# Side-chain swaps in a nanobody against a blue copper protein

The target is a blue (type 1) copper domain-containing protein from Methylosinus.

Target sequence: MRRRVFFWASLLAMSLSLGPGLAAEVRIENFAFAPVHITVRAGDTVVFVNHDQAPHSIIGAMGKEEIFHSPEHVDEDESFDVTLTRPGEVAFRCGLHSHMSGTITVVP

Starting nanobody, numbered sequentially like the target: EVQLVESGGGLVQAGGSLRLFCAASGFTDGIPVIAWLRQAPGKRREWVALIESDGRTFYADSVKDRFTISRDNAKNTVSLQMNSLKPEDTAIYFCARVTRDGIDLWGQGTQVTVSS

Here is the predicted structure of the unmutated complex.
């Protein structure tokens, strides 16, 4: 009579703790975003840093869907961070100054 | 070819008034977003006022309620009315075109000196 020995294979799920995603910076200076276009990977963080004395805001959308909205006043030397997990094109703008806009391309 | 030329600078006593002009030439689609900036000796260049293409205006806190930016599209000019001038307003004043990519055109500047 053959005895069956069951080996419990413990699946060590190595949770790859993704370290903090790479941070990409968009400066706000002289009433402009710099750069106006960036490419990031899904899971990366975009940091908007206001170097202007004037306050600014940052509003981002994919198509018609708003996906982030900063406080109305991001004041001088303050920042606004957003982590982007969904691949696609994000259009962003300042809600205070209508000429200020840019894009983020999020790749898988 | 587009150009910006400042005028109207000079010497004025504290408490006085001065009007600066920014003449815009070569623009085919009206005057775009225009800012006034200033630079005092030994200081960084700082924003003073901005007028959007739709006419909305914005001011630095240090000049709010004393300065007025305005636009005359028929004359292709932007002006800066400066009232209640203080010695700390002494600077070279520049007008600049602001685009989505930032400032891409500067005037040569005009000196404003406010004596006590």
């Amino acid at each position: 009579m053959r005895r069956r020995v069951f080996f419990w294979a413990s699946l060590l799920a190595m949770s790859l703790s993704l370290g903090p995603g790479l941070a990409a910076e968009v400066r706000i200076e002289n009433f402009a975003f710099a750069p106006v276009h960036i490419t990031v990977r899904a899971g990366d963080t975009v940091v908007f840093v206001n170097h202007d004395q004037a306050p600014h805001s940052i509003i981002g959308a994919m198509g018609k869907e708003e996906i982030f909205h900063s406080p109305e006043h991001v004041d001088e030397d303050e920042s606004f961070d957003v982590t982007l997990t969904r691949p696609g094109e994000v259009a962003f703008r300042c809600g205070l100054h209508s000429h200020m806009s840019g894009t983020i391309t999020v790749v898988p | 070819e587009v150009q910006l030329v400042e005028s109207g600078g000079g010497l004025v006593q504290a408490g006085g008034s001065l009007r600066l002009f920014c003449a815009a030439s070569g623009f085919t689609d009206g005057i775009p977003v225009i800012a006034w900036l200033r630079q005092a000796p030994g200081k960084r260049r700082e924003w003073v006022a901005l007028i959007e293409s739709d006419g909305r205006t914005f001011y630095a806190d240090s000049v709010k309620d004393r300065f007025t930016i305005s636009r005359d599209n028929a004359k292709n000019t932007v002006s800066l009315q400066m009232n209640s001038l203080k010695p700390e307003d002494t600077a070279i004043y520049f007008c600049a075109r602001v685009t989505r990519d930032g400032i891409d055109l500067w005037g040569q500047g005009t000196q404003v000196t406010v004596s006590s």

All structures and binding outcomes here are computed predictions, with no assay behind them.

## Trial 1: D to Y at position 101

Problem: Binder D101, in CDR3, only grazes target A32 and V36. How is Y predicted to affect complex formation relative to the parent, the best design so far?

Solution: Complex formation is predicted to be favoured, and the swap is kept. Y101 rests against V36, and an aromatic ring probably suits that nonpolar side chain better than a carboxylate does. Elsewhere, binder R56 gains a hydrogen bond to target S98, while binder R100 leaves target S101.

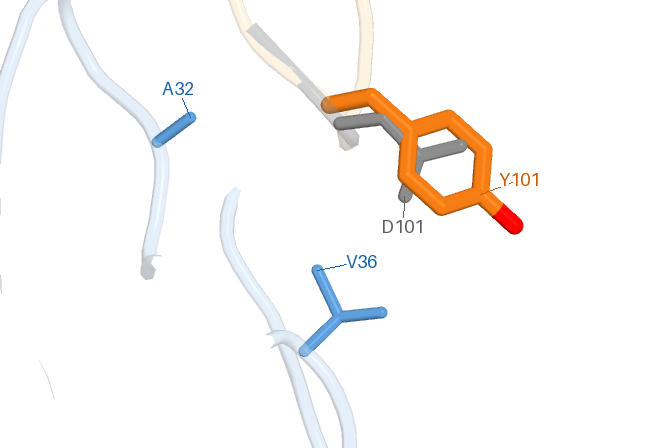
D to Y at position 101 beside target A32 and V36, with the old side chain gray, the new one orange and target residues blue. Dashes in these pictures mark polar contacts in a single prediction; the text goes by what most predictions agree on, which may be fewer bonds.

## Trial 2: R to L at position 100

Problem: Binder R100, in CDR3, lies against target V36. Is the L variant predicted to bind more tightly than the parent?

Solution: No, predicted binding is essentially unchanged, so the parent stays. L100 also covers V36, suggesting that arginine's hydrocarbon stem matters more here than its charge. Binder R44 picks up target Q53, and binder R56 loses its hydrogen bond to the target's L96 backbone.

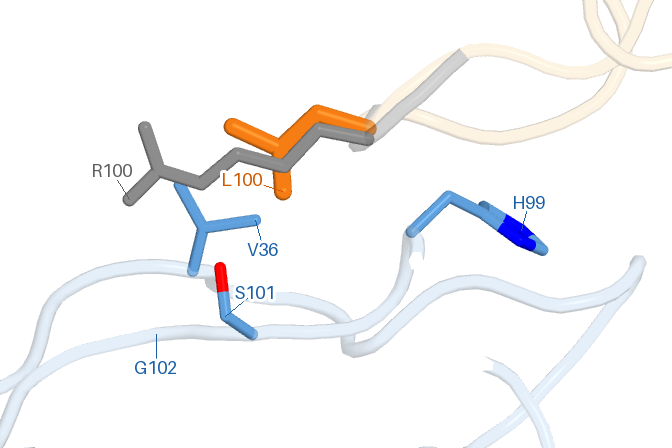
R to L at position 100, with target V36, H99, S101 and G102.

## Trial 3: I to V at position 103

Problem: Binder I103, in CDR3, leans on target N30. Is the V variant predicted to be worse at binding?

Solution: Yes, much worse in the model. V103 has no stable contact, probably because it is too short to reach N30. Binder W47 also loses a backbone hydrogen bond with target Q53, and binder R100 comes off V36.

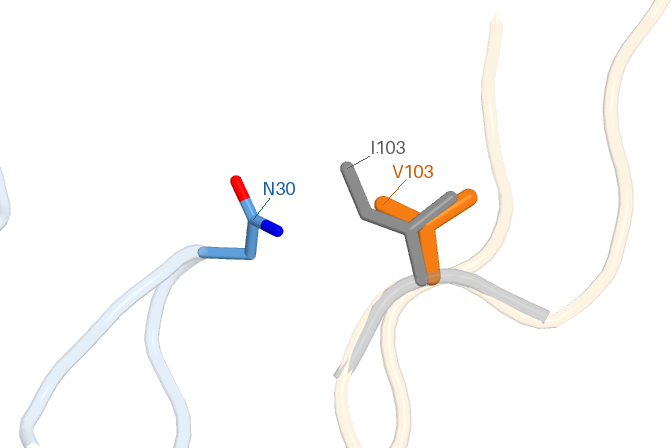
I to V at position 103, near target N30.

## Trial 4: I to Q at position 103

Problem: Consider Q in place of the same I103, against target N30. Is it worth it?

Solution: Probably not; binding is predicted to fall. Q103 still reaches N30, but binder R56 loses its bond to the target's L96 backbone. Reach alone seems insufficient, and a flexible polar chain may fit less snugly than isoleucine.

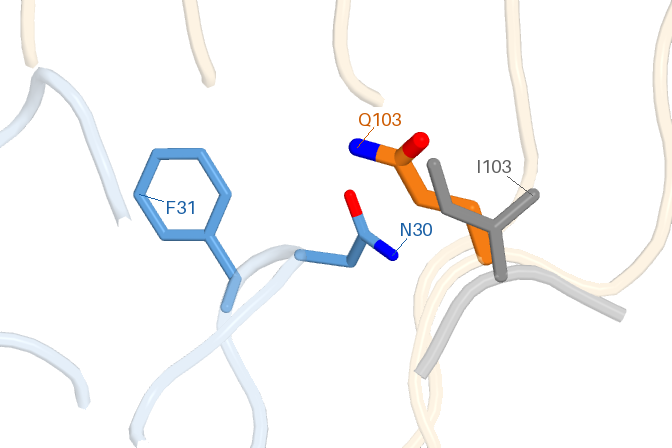
I to Q at position 103, with target N30 and F31.

## Trial 5: G to L at position 102

Problem: Binder G102, in CDR3, brushes target N30 and A32. Could L boost predicted binding?

Solution: No, it is expected to reduce binding sharply. The variant has no reliable placement on the target, so its contacts cannot be read. There may be no room for leucine, or the loop may need glycine's backbone freedom.

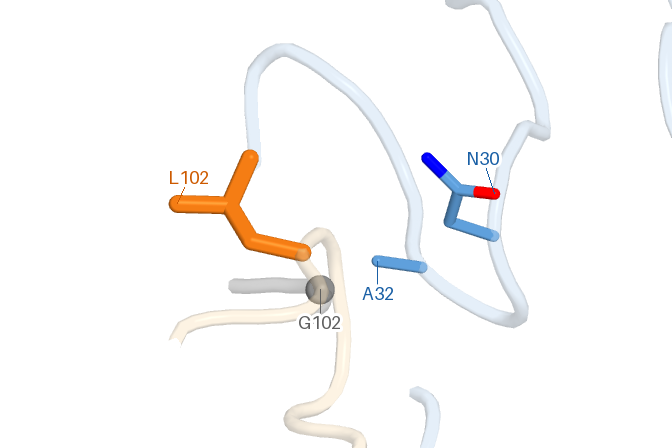
G to L at position 102, laid onto the parent's pose near target N30 and A32.

## Trial 6: R to A at position 100

Problem: The parent still has R100 against target V36. What is the predicted effect of A on complex formation?

Solution: Complex formation is predicted to be strongly disfavoured. A100 only skims target A32, F33, V36 and H99. Since leucine could stand in for arginine, the likely cause is lost bulk over V36.

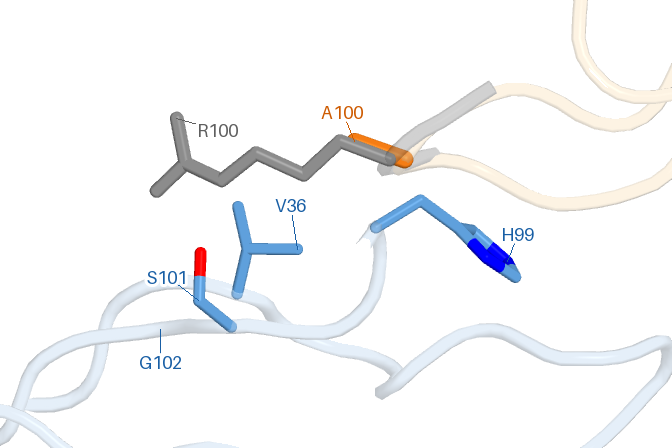
R to A at position 100, with target V36, H99, S101 and G102.

## Trial 7: R to G at position 56 and R to L at position 100

Problem: Binder R56, in CDR2, hydrogen-bonds to target S98 and the L96 backbone, while binder R100 touches V36. With G and L in their places, is tighter binding predicted?

Solution: Yes, the variant is predicted to bind more tightly, and both swaps enter the parent. G56 makes no lasting contact, and L100 covers target V36 and S101. Binder E52 gains a hydrogen bond to the target's H99 backbone, and binder D54 gains one to S98.

L100 alone was neutral, which points to G56 or the combination, though G56 is never tried by itself. Removing the long arginine may let its acidic neighbours settle against the target loop.

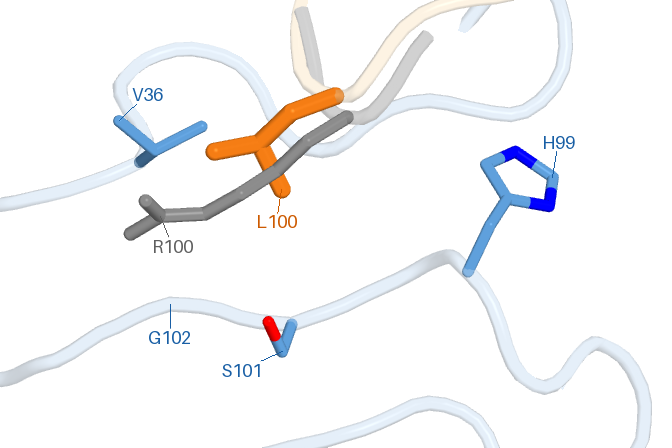
The R to L swap at position 100, with target V36, H99, S101 and G102.

## Trial 8: Y to M at position 101

Problem: Binder Y101 rests on target V36. Is the M variant predicted to be worse at binding than the parent?

Solution: Yes, far worse by prediction. M101 still touches V36, so the contacts do not explain the drop. A broad, rigid ring may offer something a flexible chain cannot.

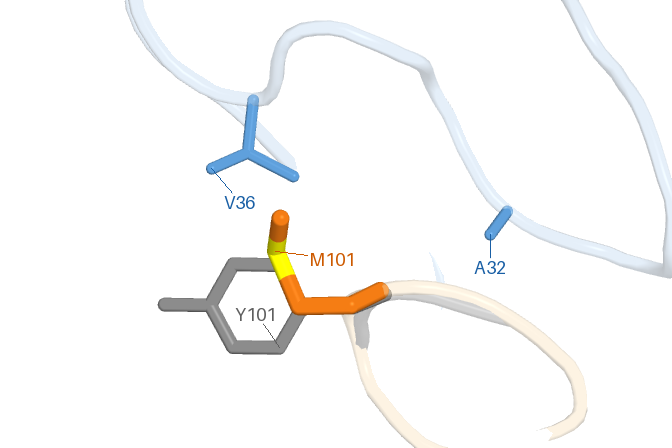
Y to M at position 101, beside target A32 and V36.

## Trial 9: E to Q at position 52

Problem: Binder E52, in CDR2, presses on target H97 and H99, and hydrogen-bonds to the H99 side chain and the S98 and H99 backbone. Is a swap to Q worthwhile?

Solution: Probably not; predicted binding falls steeply. Q52 touches H97 and bonds to S98 and H99, but the backbone bonds vanish, as does the link from binder D54 to S98. A carboxylate accepts hydrogen bonds at both oxygens, which probably suits this loop better than an amide.

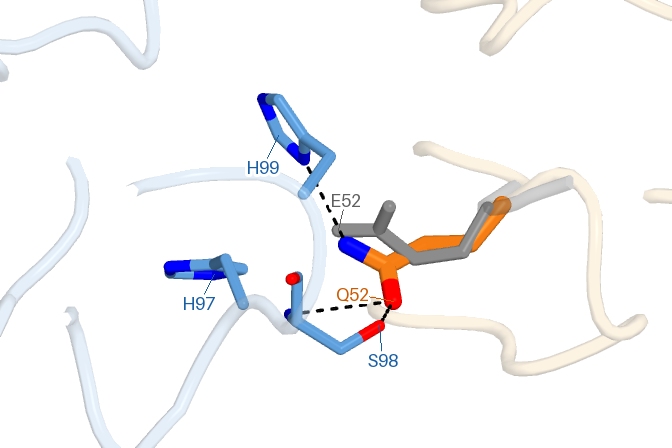
E to Q at position 52, with target H97, S98 and H99.

## Trial 10: L to Y at position 100

Problem: Binder L100 sits against target V36 and S101. Could Y strengthen the modelled binding?

Solution: No, it is predicted to weaken it. Y100 keeps both contacts and adds a hydrogen bond to the target's S101 backbone, but binder E52 loses its bond to the H99 backbone. The larger ring may nudge the binder out of position.

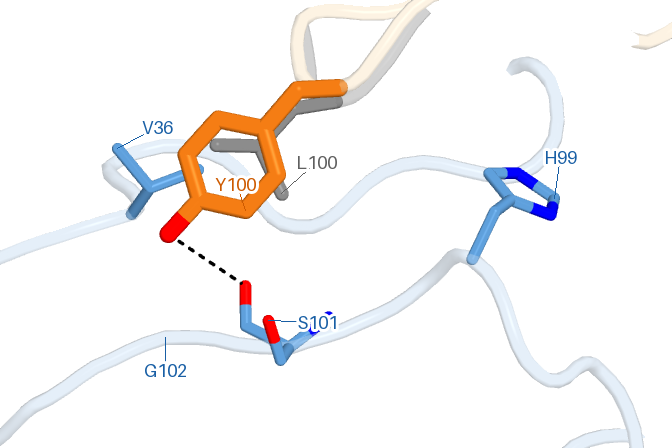
L to Y at position 100, with target V36, H99, S101 and G102.

## Trial 11: V to F at position 33

Problem: Binder V33, in CDR1, nestles against target H99. How is F predicted to affect complex formation?

Solution: Complex formation is predicted to be heavily disfavoured, and no dependable pose emerges. Binder E52 and V98 also contact H99, so a phenyl ring may overcrowd the spot.

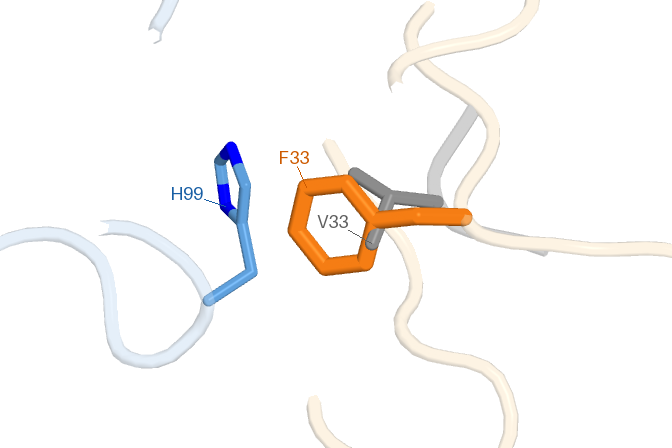
V to F at position 33, beside target H99.

## Trial 12: L to S at position 100 and Y to F at position 101

Problem: Binder L100 covers target V36 and S101, and binder Y101 also meets V36. Is the variant with S and F predicted to bind more tightly?

Solution: No, predicted binding is much weaker. F101 stays on V36, while S100 only grazes target A32, V36 and H99. That echoes alanine at position 100, but the paired swaps cannot separate lost bulk from the missing tyrosine hydroxyl.

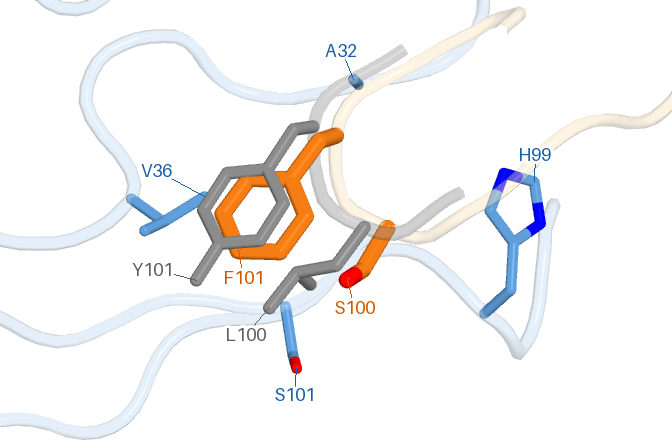
L to S at position 100 and Y to F at position 101, with target A32, V36, H99 and S101.

## Trial 13: T to P at position 99

Problem: Binder T99, in CDR3, has only glancing contact with target F31, A32 and H99. Is the P variant expected to bind worse?

Solution: Yes, far worse in the prediction, with no trustworthy pose. Proline restricts the backbone and removes its amide hydrogen, which could distort the loop carrying binder V98, L100 and Y101.

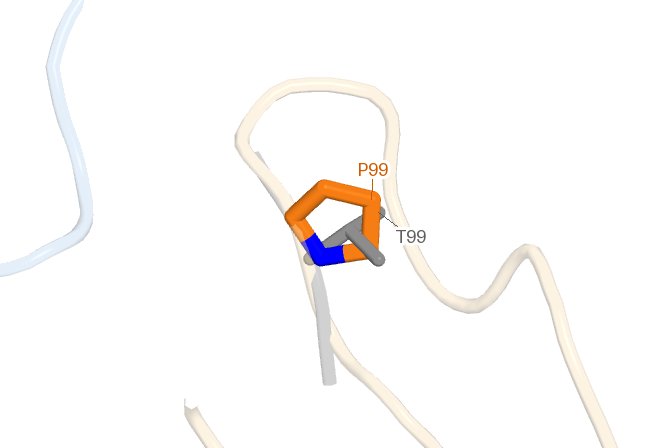
T to P at position 99, with no target residue close enough to be drawn.

## Trial 14: F to L at position 58

Problem: Binder F58, in CDR2, lies against target L96 and H97. Would L be worth having?

Solution: Probably not; a large drop in binding is predicted. L58 keeps H97 but loses L96, and binder D54 lets go of target S98. Leucine seems to give up the ring's broad contact with nothing in return.

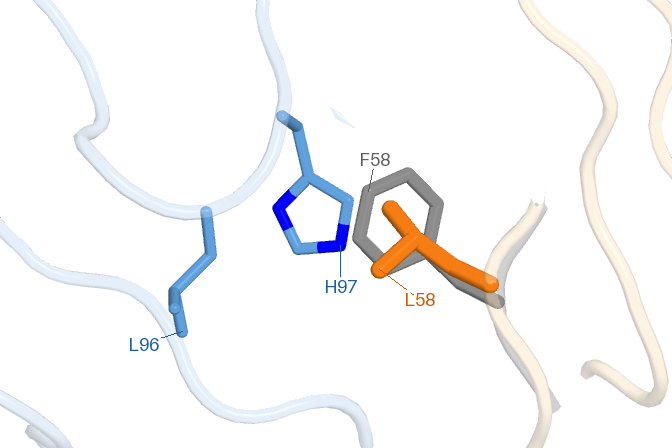
F to L at position 58, beside target L96 and H97.

## Trial 15: E to K at position 52

Problem: Binder E52 engages the target loop from H97 to H99 through packing and hydrogen bonds. Could K boost predicted binding?

Solution: No, it is expected to cut binding severely, and the model cannot place the variant with confidence. Lysine reverses the charge and cannot accept hydrogen bonds with its side chain. As with glutamine, the inference is that this loop needs the carboxylate.

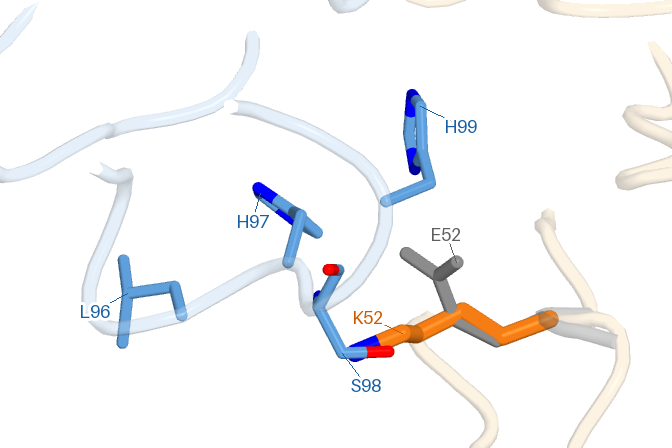
E to K at position 52, laid onto the parent's pose near target L96, H97, S98 and H99.

## Trial 16: F to D at position 58

Problem: The parent's F58 contacts target L96 and H97. What is D predicted to do to complex formation?

Solution: Complex formation is predicted to be strongly favoured, and D58 joins the parent. It gives up L96 but both touches H97 and hydrogen-bonds to it. A carboxylate is a good partner for a histidine NH, and this bond, which neither phenylalanine nor leucine can offer, probably outweighs the lost packing.

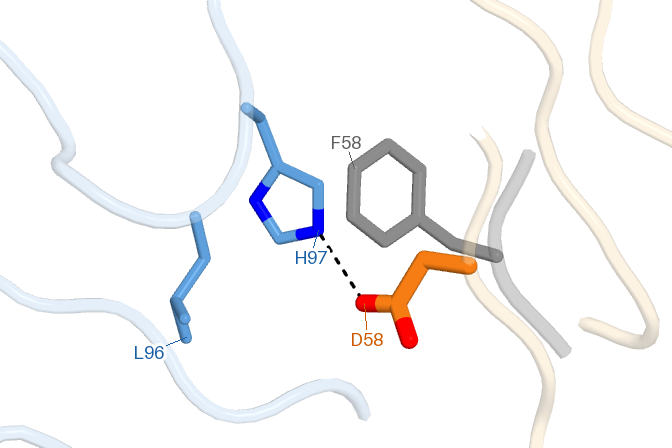
F to D at position 58, beside target L96 and H97.

## Trial 17: D to H at position 58

Problem: Binder D58 touches and hydrogen-bonds to target H97. Is the H variant predicted to bind more tightly?

Solution: No, modelled binding is far weaker. H58 lies against H97 without the hydrogen bond. Polarity alone seems insufficient, and aspartate's charge or short reach is probably what fits.

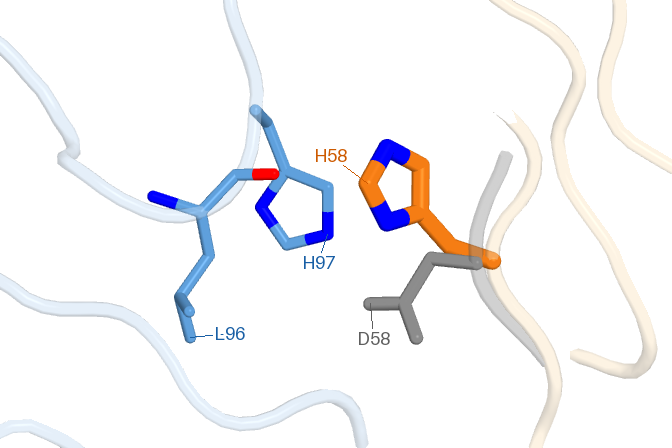
D to H at position 58, beside target L96 and H97.

## Trial 18: V to I at position 98 and G to A at position 102

Problem: In CDR3, binder V98 rests on target H99, and binder G102 skims N30 and A32. Is the variant with I and A predicted to be worse at binding?

Solution: Yes, much worse in the model, with no reliable pose. Each swap adds just one carbon, which suggests a tight fit or a sensitive loop shape. Either swap, or both, could be responsible.

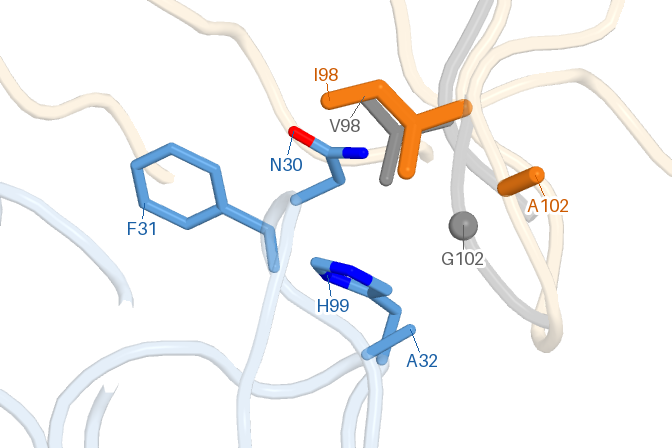
V to I at position 98 and G to A at position 102, with target N30, F31, A32 and H99.

## What this target wants from a binder

The best design comes from trial 16 and carries G56, D58, L100 and Y101. It is predicted to bind far better than the start, with a confidently modelled interface.

Final sequence: EVQLVESGGGLVQAGGSLRLFCAASGFTDGIPVIAWLRQAPGKRREWVALIESDGGTDYADSVKDRFTISRDNAKNTVSLQMNSLKPEDTAIYFCARVTLYGIDLWGQGTQVTVSS

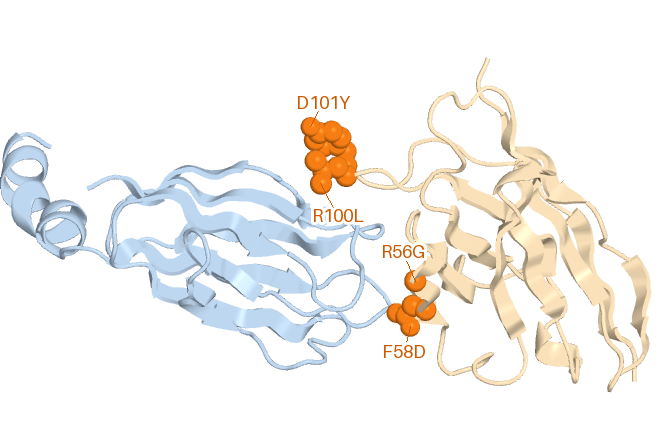
The final complex, with the target pale blue, the binder pale orange and the side chains that differ from the start as orange spheres.

The predictions favour acidic CDR2 side chains facing the target's H97 to H99 loop. Binder E52 bonds to H99 and the loop backbone, D58 to H97, and D54 to S98. Glycine at binder position 56, introduced together with L100, accompanies this network.

Around target V36, they favour moderate hydrocarbon bulk at binder position 100 and tyrosine at 101. Isoleucine at 103 suits target N30, while compact binder V33 and V98 sit against H99. The framework contributes too, though no trial varies it: binder W47 and L50 cover target F31, and binder R44 forms a salt bridge with E76.

The predictions argue against replacing the carboxylates at binder positions 52 and 58, shrinking 100 or 103, or putting a large ring at 33 or 100. They also favour keeping T99 and G102, since the variants that change these CDR3 residues fare poorly even though both hardly meet the target.